Side-chain swaps in a minibinder against a 4Fe-4S binding protein

The target is a 4Fe-4S binding protein from Actinomycetota.

Target sequence: MSKDYAFSHDPKRCIKCYTCEIACKQWRGIDPGAFKLRRVYEVTTGSFPQVTRTFHSIACMHCPDAPCIPACSPGAISKNPADGIVRVDASKCNGCRECLEACPFSVPAFDSDGIMHLCDLCADRLAYGKQPICVEACPTHALRWRLSEKGCG

Starting binder sequence: QYSDELIELHMMFSYNAYRVLDGNDEYAFHRFIEIAKKLFDYLPSYNKYIIPRIYNYVVKKFRQ

Predicted starting complex, target first:
């Protein structure tokens, strides 16, 4: 049975505090700014004056059939079958951004050199038996994660 | 399960942190420090070190 991790986010519980975004940057040593692996975004629905605003937190979902992989012609993106984590080999990335177009969640992030990065599920924390830093940081438990025993496949 | 007061302090802490990180806002930085002091009084039972880690990150980035 292959491992298959899943993030979930409940917008009804989210208080727009951005703690998950900040925690991710702190843990990964990412400077403030537009480059981020986890982002909070707003969705507005309805028509004025009957509008509803919800907030969502998203990062790489480590999809079972990750469309970013076949989109990456230099072969920089792979999914390790042992842990289910989609990873980027920065030395192979040519910065073409095709993975961003292919991702239904638009989570591929490009650093100042144009190299693509993805959330790695905080693999270093998982090795210590801890949960991803973004999940641990969420004060209302709107952001959760789970290792799926059923897998994707 | 956190009290409503602790959740509100956390929200205010993180909002001001975000304002500092986004725009290096000096007013938000002073608010952030004030709120952090109050939040630290609640933290013996808070999940590990998240708040201190964010605190140190914001302080480091503001002074840079």
């Amino acid at each position: 049975m292959s491992k298959d991790y899943a993030f979930s986010h409940d917008p009804k519980r989210c208080i727009k505090c951005y703690t998950c975004e900040i925690a991710c940057k702190q843990w990964r040593g990412i400077d403030p700014g537009a480059f981020k692996l986890r982002r909070v975004y707003e969705v507005t629905t309805g028509s004025f004056p009957q509008v509803t605003r919800t907030f969502h937190s998203i990062a790489c979902m480590h999809c079972p059939d990750a469309p970013c992989i076949p989109a990456c012609s230099p072969g920089a993106i792979s999914k390790n079958p042992a842990d289910g984590i989609v990873r980027v080999d920065a030395s192979k990335c040519n910065g073409c951004r095709e993975c961003l177009e292919a991702c239904p969640f638009s989570v591929p992030a490009f650093d100042s050199d144009g190299i693509m990065h993805l959330c790695d599920l905080c693999a270093d924390r998982l090795a210590y038996g801890k949960q991803p830093i973004c999940v641990e940081a969420c004060p209302t438990h709107a952001l959760r994660w789970r290792l799926s025993e059923k897998g994707c496949g | 399960q956190y009290s409503d007061e602790l959740i509100e302090l956390h929200m205010m802490f993180s909002y001001n942190a975000y304002r500092v990180l986004d725009g290096n806002d000096e007013y938000a930085f002073h608010r952030f420090i004030e709120i952090a002091k109050k939040l630290f009084d609640y933290l013996p039972s808070y999940n590990k070190y998240i708040i201190p880690r964010i605190y140190n990150y914001v302080v480091k980035k503001f002074r840079q």

Every structure and binding effect described here is a computer prediction, not a measurement.

1. The predicted effect of p.Ile33Leu on binding is favorable compared with the starting design. Position 33 lies in the binder's second helix, where neither isoleucine nor leucine keeps in contact with the target, so the interface does not explain the gain. Leucine generally suits helices better and may steady the fold. This variant becomes the baseline, the best design so far, on which further swaps are made.

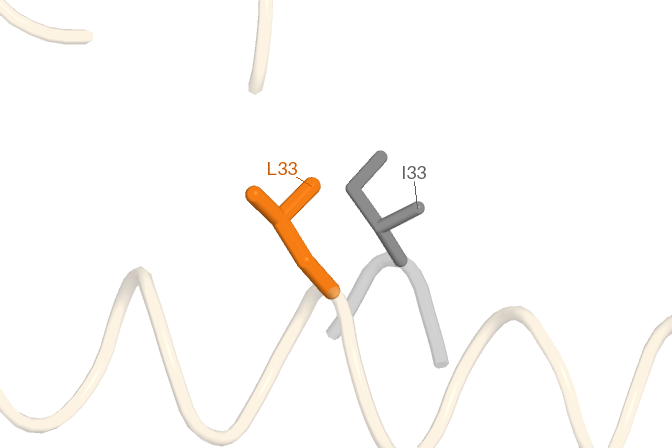
The p.Ile33Leu site, with the old side chain gray and the new one orange; target residues, blue in close-ups, are too distant to appear here. These views use one predicted model apiece and draw its polar contacts as dashes; some don't hold up in repeat predictions, and the text doesn't count them.

2. Should p.His10Ser be adopted, the target is expected to be held far more weakly. In the baseline, His10 in the binder's first helix hydrogen-bonds to target Thr19 and rests against Pro139. With serine, no reliable binding arrangement emerges. Serine can form hydrogen bonds, but it is probably too small to span the space filled by the histidine ring. His10 stays.

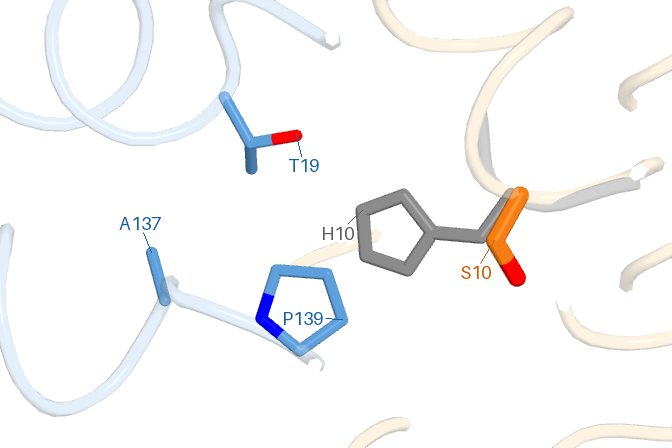
The p.His10Ser variant laid onto the baseline's pose, beside target Thr19, Ala137 and Pro139.

3. Here the binder carries p.Arg53Glu + p.Ile54Lys, and it falls far short of the baseline in predicted binding. In the binder's third helix, Arg53 lies against target Gln26 and Trp27, while Ile54 meets target Ile22. The variant cannot be placed on the target with confidence. Reversing one charge and putting another into a hydrophobic contact could each be harmful, but their effects are not separated. Both swaps are dropped.

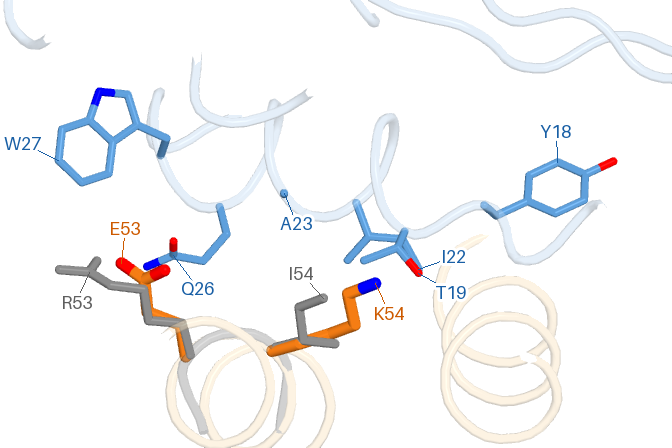
The p.Arg53Glu + p.Ile54Lys variant superimposed on the baseline's pose, with target residues including Ile22, Gln26 and Trp27.

4. What is modeled in this case is p.Leu21Val + p.Tyr57Phe, and it appears to impair binding severely. Binder Leu21, in the first helix, touches target Ile22 and Pro32. Binder Tyr57, in the third, fits against target Ile22, Lys25 and Gln26 and hydrogen-bonds to the backbone of Ile30. The variant's placement is uncertain; valine's shorter reach, the missing tyrosine hydroxyl, or both may be responsible. The baseline stands.

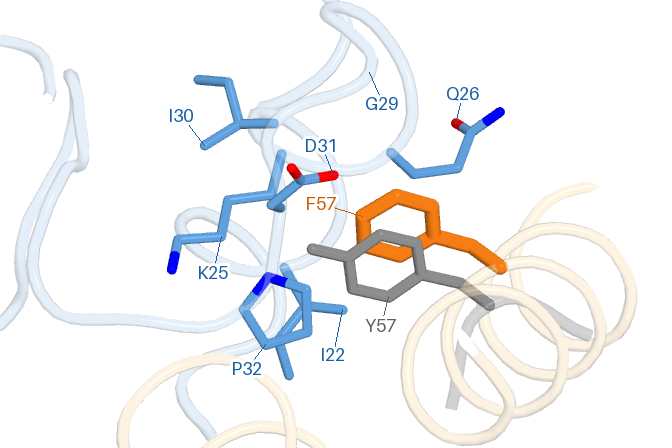
The p.Tyr57Phe swap among target residues including Ile22, Lys25, Gln26 and Ile30.

5. For p.Tyr18Arg, the computed effect on binding is strongly unfavorable. The binder's Tyr18, in the first helix, leans on the target's own Tyr18. Arginine preserves that contact and adds a salt bridge to target Glu21, though it also approaches the positive charge of target Lys36. Elsewhere, binder Arg53 gains a hydrogen bond to target Gln26. These mostly attractive contacts do not account for so large a loss, and the swap is discarded.

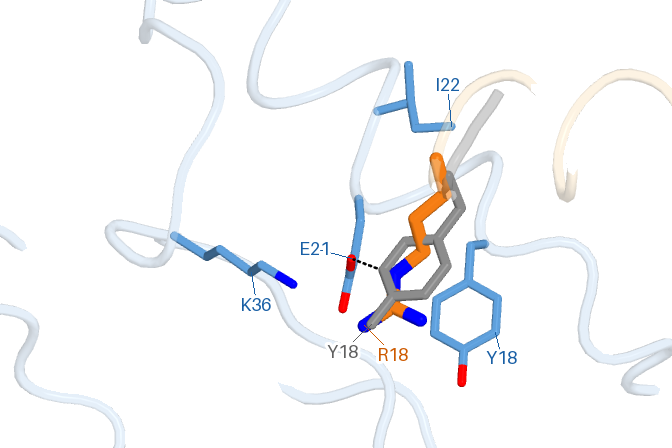
The binder's p.Tyr18Arg swap beside target Tyr18, Glu21, Ile22 and Lys36.

6. If p.His10Val is adopted, the predicted hold on the target becomes much weaker. Valine's side chain cannot reproduce the hydrogen bond from binder His10 to target Thr19, and it offers less surface to Pro139. No dependable model of the complex results. As with serine, a short side chain seems a poor substitute for the polar ring, so histidine remains.

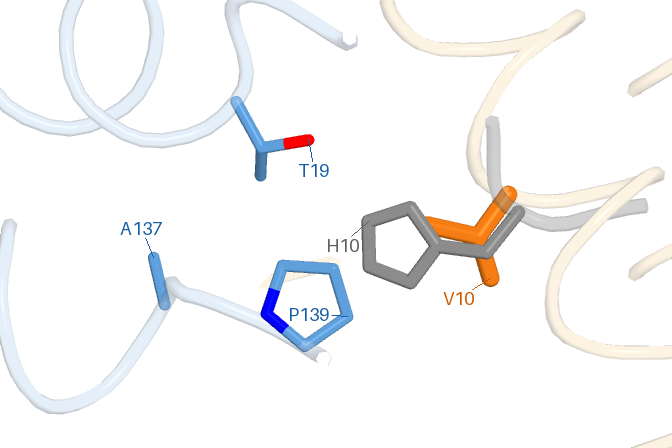
The p.His10Val swap near target Thr19, Ala137 and Pro139.

7. This variant carries p.Tyr18Lys, and it outperforms the baseline in predicted binding. Lysine retains the old contact with target Tyr18 and forms a salt bridge with target Glu21, while lying near the like-charged Lys36. Arginine has the same partners with the opposite outcome, so charge alone is no explanation. Perhaps lysine's compact amino group fits between the target's charges better than arginine's broad tip. Lys18 joins Leu33 in the baseline.

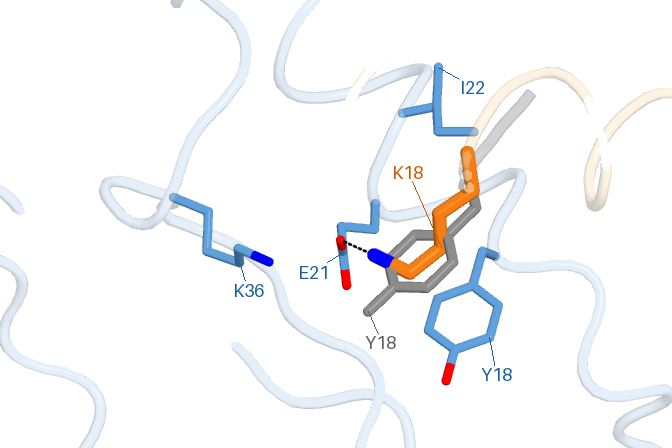
The binder's p.Tyr18Lys swap with target Tyr18, Glu21, Ile22 and Lys36.

8. Modeled next is p.Tyr57Phe + p.Lys61Ile, which appears to weaken binding greatly. Phenylalanine lacks the hydroxyl that links binder Tyr57 to the backbone of target Ile30. Binder Lys61, further along the third helix, touches target Pro32 and makes a salt bridge to Asp31 that isoleucine cannot form. The variant finds no convincing position on the target. Losing these polar links is a plausible cause, though neither swap is tested alone. Neither is kept.

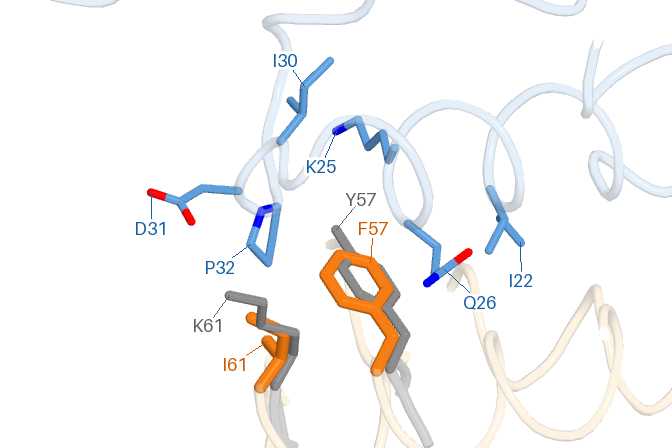
The p.Tyr57Phe + p.Lys61Ile swaps with target Ile22, Lys25, Gln26, Ile30, Asp31 and Pro32.

9. The binding prediction for p.Asn24Gly is highly unfavorable. This binder loop position has no lasting contact with the target before or after the swap, so the contacts offer no explanation. Glycine allows the backbone more freedom and might loosen the arrangement of the helices. Asn24 is retained.

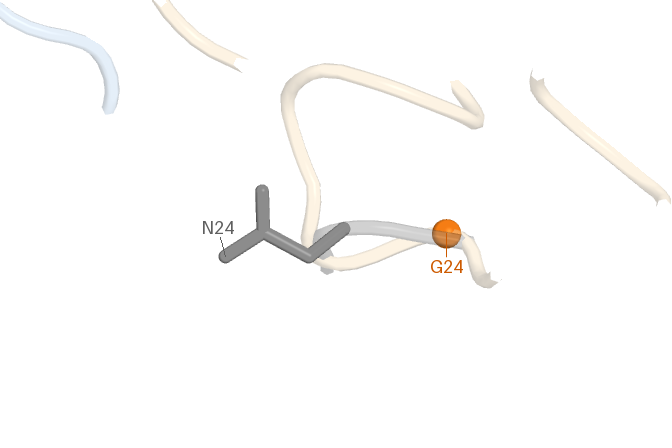
The p.Asn24Gly site, with no target residue near enough to be drawn.

10. Should p.Met11Lys be adopted, the target is predicted to be held more weakly. Met11, in the binder's first helix, sits against target Ile15, and lysine does the same. Since the contact survives, the loss may reflect its quality: lysine brings a charged tip toward a hydrophobic side chain without gaining another partner. The swap is not carried forward.

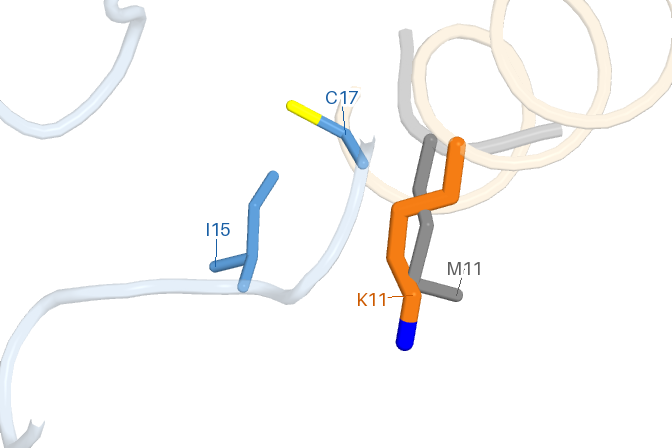
The p.Met11Lys swap next to target Ile15 and Cys17.

11. Here the binder bears p.Ile54Val, and its computed binding trails the baseline by a wide margin. Both side chains reach from the third helix to target Ile22, but valine is one carbon smaller. The size of the loss suggests that a snug hydrophobic fit matters here, beyond simply touching the same partner. Ile54 stays.

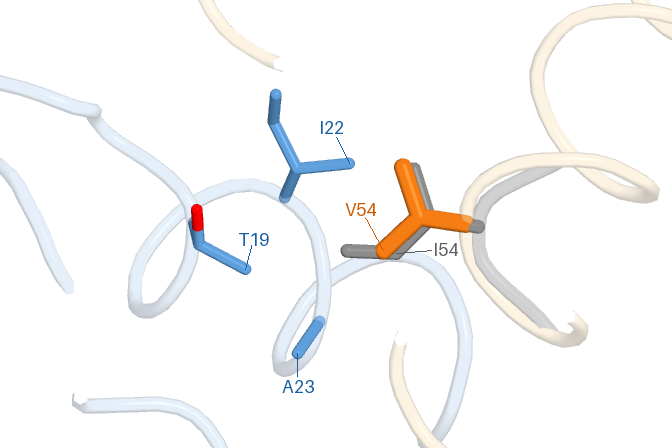
The p.Ile54Val swap beside target Thr19, Ile22 and Ala23.

12. The model in this case contains p.His10Asn + p.Ile50Leu, and binding appears heavily impaired. Asparagine keeps the hydrogen bond to target Thr19 and the contact with Pro139, but loses histidine's packing against Thr19. In the third helix, Leu50 still meets target Ile133 and Ala137 but no longer Glu136. Binder Ser14 and Tyr15 gain contacts with target Thr19 and Tyr18, respectively, while binder Arg53 loses target Trp27 and binder Tyr57 loses target Ile22. The interface seems to shift at the third helix's expense, though neither swap can be singled out. Both are set aside.

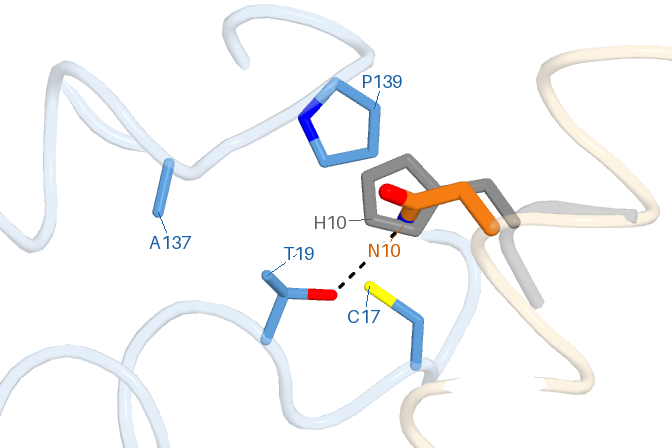
The p.His10Asn swap with target Cys17, Thr19, Ala137 and Pro139.

13. For p.Met11His + p.Tyr15Arg, the predicted effect on binding is favorable. Where binder Met11 touches only target Ile15, histidine rests against both Ile15 and Cys17 and hydrogen-bonds to the Ile15 backbone. Binder position 15, one helical turn away, only grazes target Cys17 as either tyrosine or arginine. Binder Ile7 also regains a contact with target Pro139 seen in the starting design. The histidine contacts offer a plausible explanation, but the gain belongs to the pair, and both swaps enter the baseline.

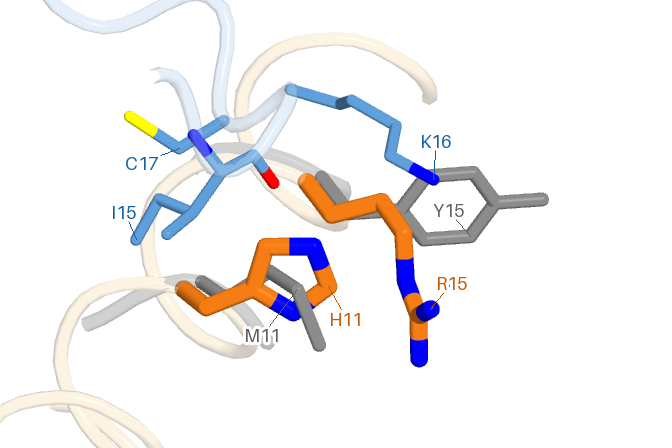
The p.Met11His + p.Tyr15Arg swaps alongside target Ile15, Lys16 and Cys17.

14. With p.Tyr57Lys adopted, the expected grip on the target is far weaker. Binder Tyr57 spreads its ring across target Ile22, Lys25 and Gln26 and bonds to the Ile30 backbone, whereas the lysine variant has no well-defined bound position. A flexible chain probably cannot replace that flat surface, and its charge may be unwelcome near target Lys25. Tyrosine is kept.

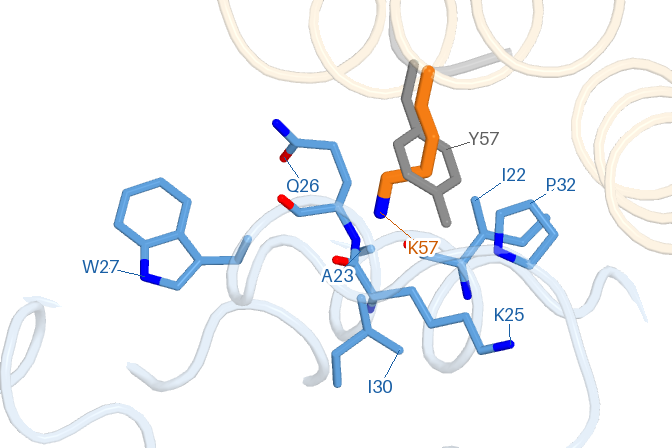
The p.Tyr57Lys variant overlaid on the baseline's pose, with target residues including Ile22, Lys25, Gln26 and Ile30.

15. This binder carries p.Tyr57His, and it greatly underperforms the baseline in modeled binding. Again the complex cannot be predicted reliably. Histidine is aromatic and can hydrogen-bond, but it is shorter than tyrosine and may be unable to cover target Ile22, Lys25 and Gln26 while reaching the Ile30 backbone. The baseline is unchanged.

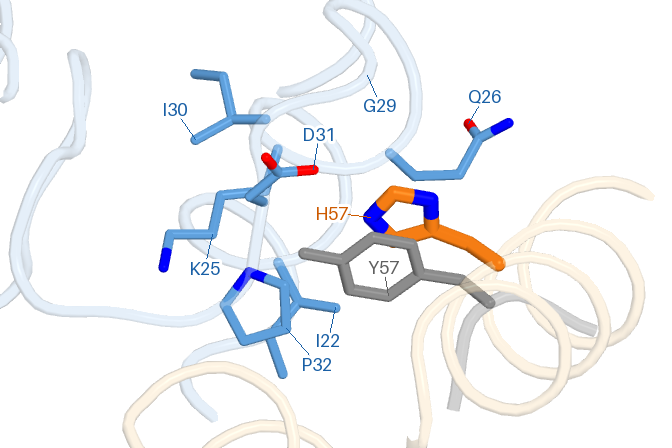
The p.Tyr57His swap amid target residues including Ile22, Lys25, Gln26 and Ile30.

16. What is modeled here is p.Ser14Met, and it appears to impair binding. Ser14, in the binder's first helix, touches target Cys17 and hydrogen-bonds to the backbones of Cys17 and Thr19 and to the Thr19 side chain. Methionine trades those bonds for packing against target Cys17, Thr19 and Ile22. Binder Tyr57 picks up target Pro32, while binder Lys18 loses both its salt bridge to target Glu21 and its closeness to Lys36. The added packing apparently does not repay the lost polar links, and Ser14 remains.

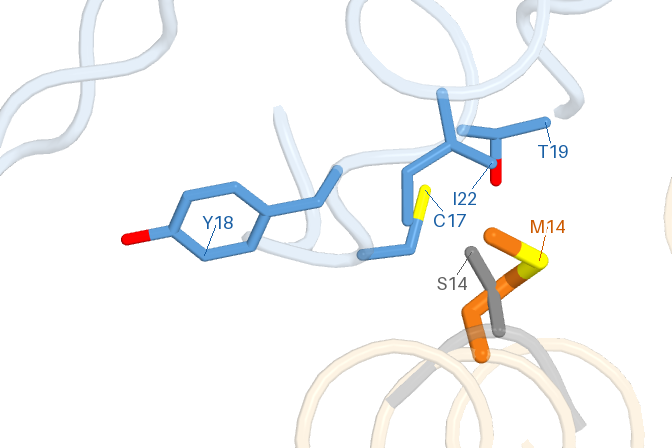
The p.Ser14Met swap with target Cys17, Tyr18, Thr19 and Ile22.

17. For p.His11Arg, the prediction is essentially no effect on binding. Arginine maintains histidine's contacts with target Ile15 and Cys17 but lacks the hydrogen bond to the Ile15 backbone, so that bond seems dispensable. Positive charge alone is also unlikely to explain the earlier loss with lysine. Reaching Cys17, as histidine and arginine both do, may matter more. With no gain, the baseline keeps His11.

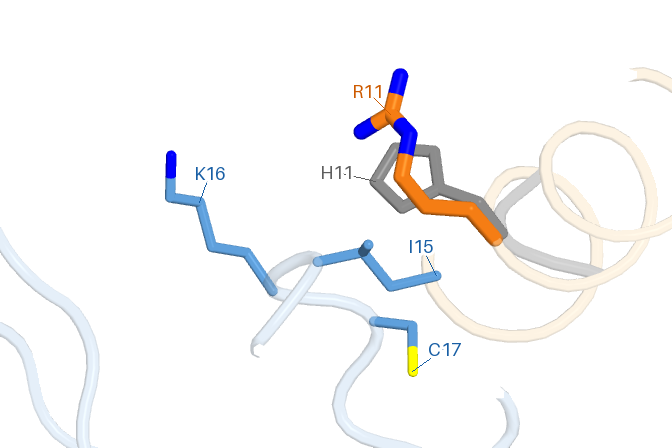
The p.His11Arg swap near target Ile15, Lys16 and Cys17.

18. Should p.Ala17Ile be adopted, the target is expected to be held much more weakly. Ala17, in the binder's first helix, only brushes target Ile22, and the isoleucine variant yields no trustworthy bound arrangement. A light contact need not mean spare room: the larger, branched side chain may crowd the target or the binder's own helices. Alanine stays.

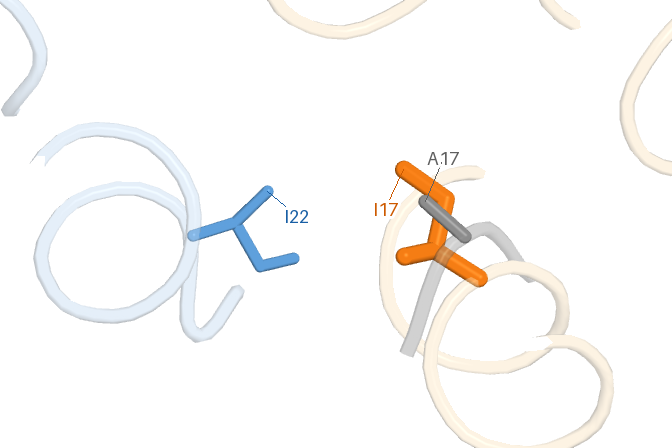
The p.Ala17Ile swap beside target Ile22.

The best design overall is variant 13, which carries p.Met11His + p.Tyr15Arg + p.Tyr18Lys + p.Ile33Leu. Its predicted binding is far better than that of the starting design, and its interface is modeled with confidence.

Final binder sequence: QYSDELIELHHMFSRNAKRVLDGNDEYAFHRFLEIAKKLFDYLPSYNKYIIPRIYNYVVKKFRQ

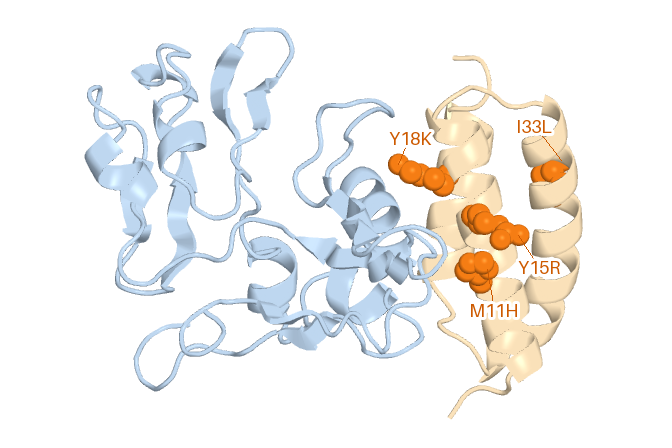
The whole final complex, with the target pale blue, the binder pale orange and the side chains that differ from the start as orange spheres.

Against this target, the predictions favor an interface carried by the binder's first and third helices. On the first, they favor the polar ring of His10 against target Thr19 and Pro139, and a small hydrogen-bonding Ser14 beside target Cys17 and Thr19. Binder position 11 accepts histidine or arginine, both reaching target Ile15 and Cys17. At binder position 18, lysine paired with target Glu21 is preferred to either tyrosine or arginine. Binder Ala17 is best left small, while Ile7 and Leu21 supply hydrophobic contacts at either end.

On the third helix, the models favor the full bulk of Ile54 against target Ile22, and Tyr57 with both its ring and its bond to the target Ile30 backbone. The design also retains Ile50 against target Ile133 and Ala137, Arg53 against target Gln26 and Trp27, and Lys61 paired with target Asp31, although these three, like Leu21, are changed only in paired swaps. Just before this helix, binder Tyr49 hydrogen-bonds to target Arg125, a contact that no swap tests.

The predictions argue against shortening the side chains at binder positions 10 and 54, adding bulk at 14 or 17, and replacing Tyr57. Away from the interface, they favor leucine at binder position 33 and disfavor glycine at 24. Even between side chains as similar as isoleucine and valine, or lysine and arginine, keeping the same partners does not ensure the same predicted binding.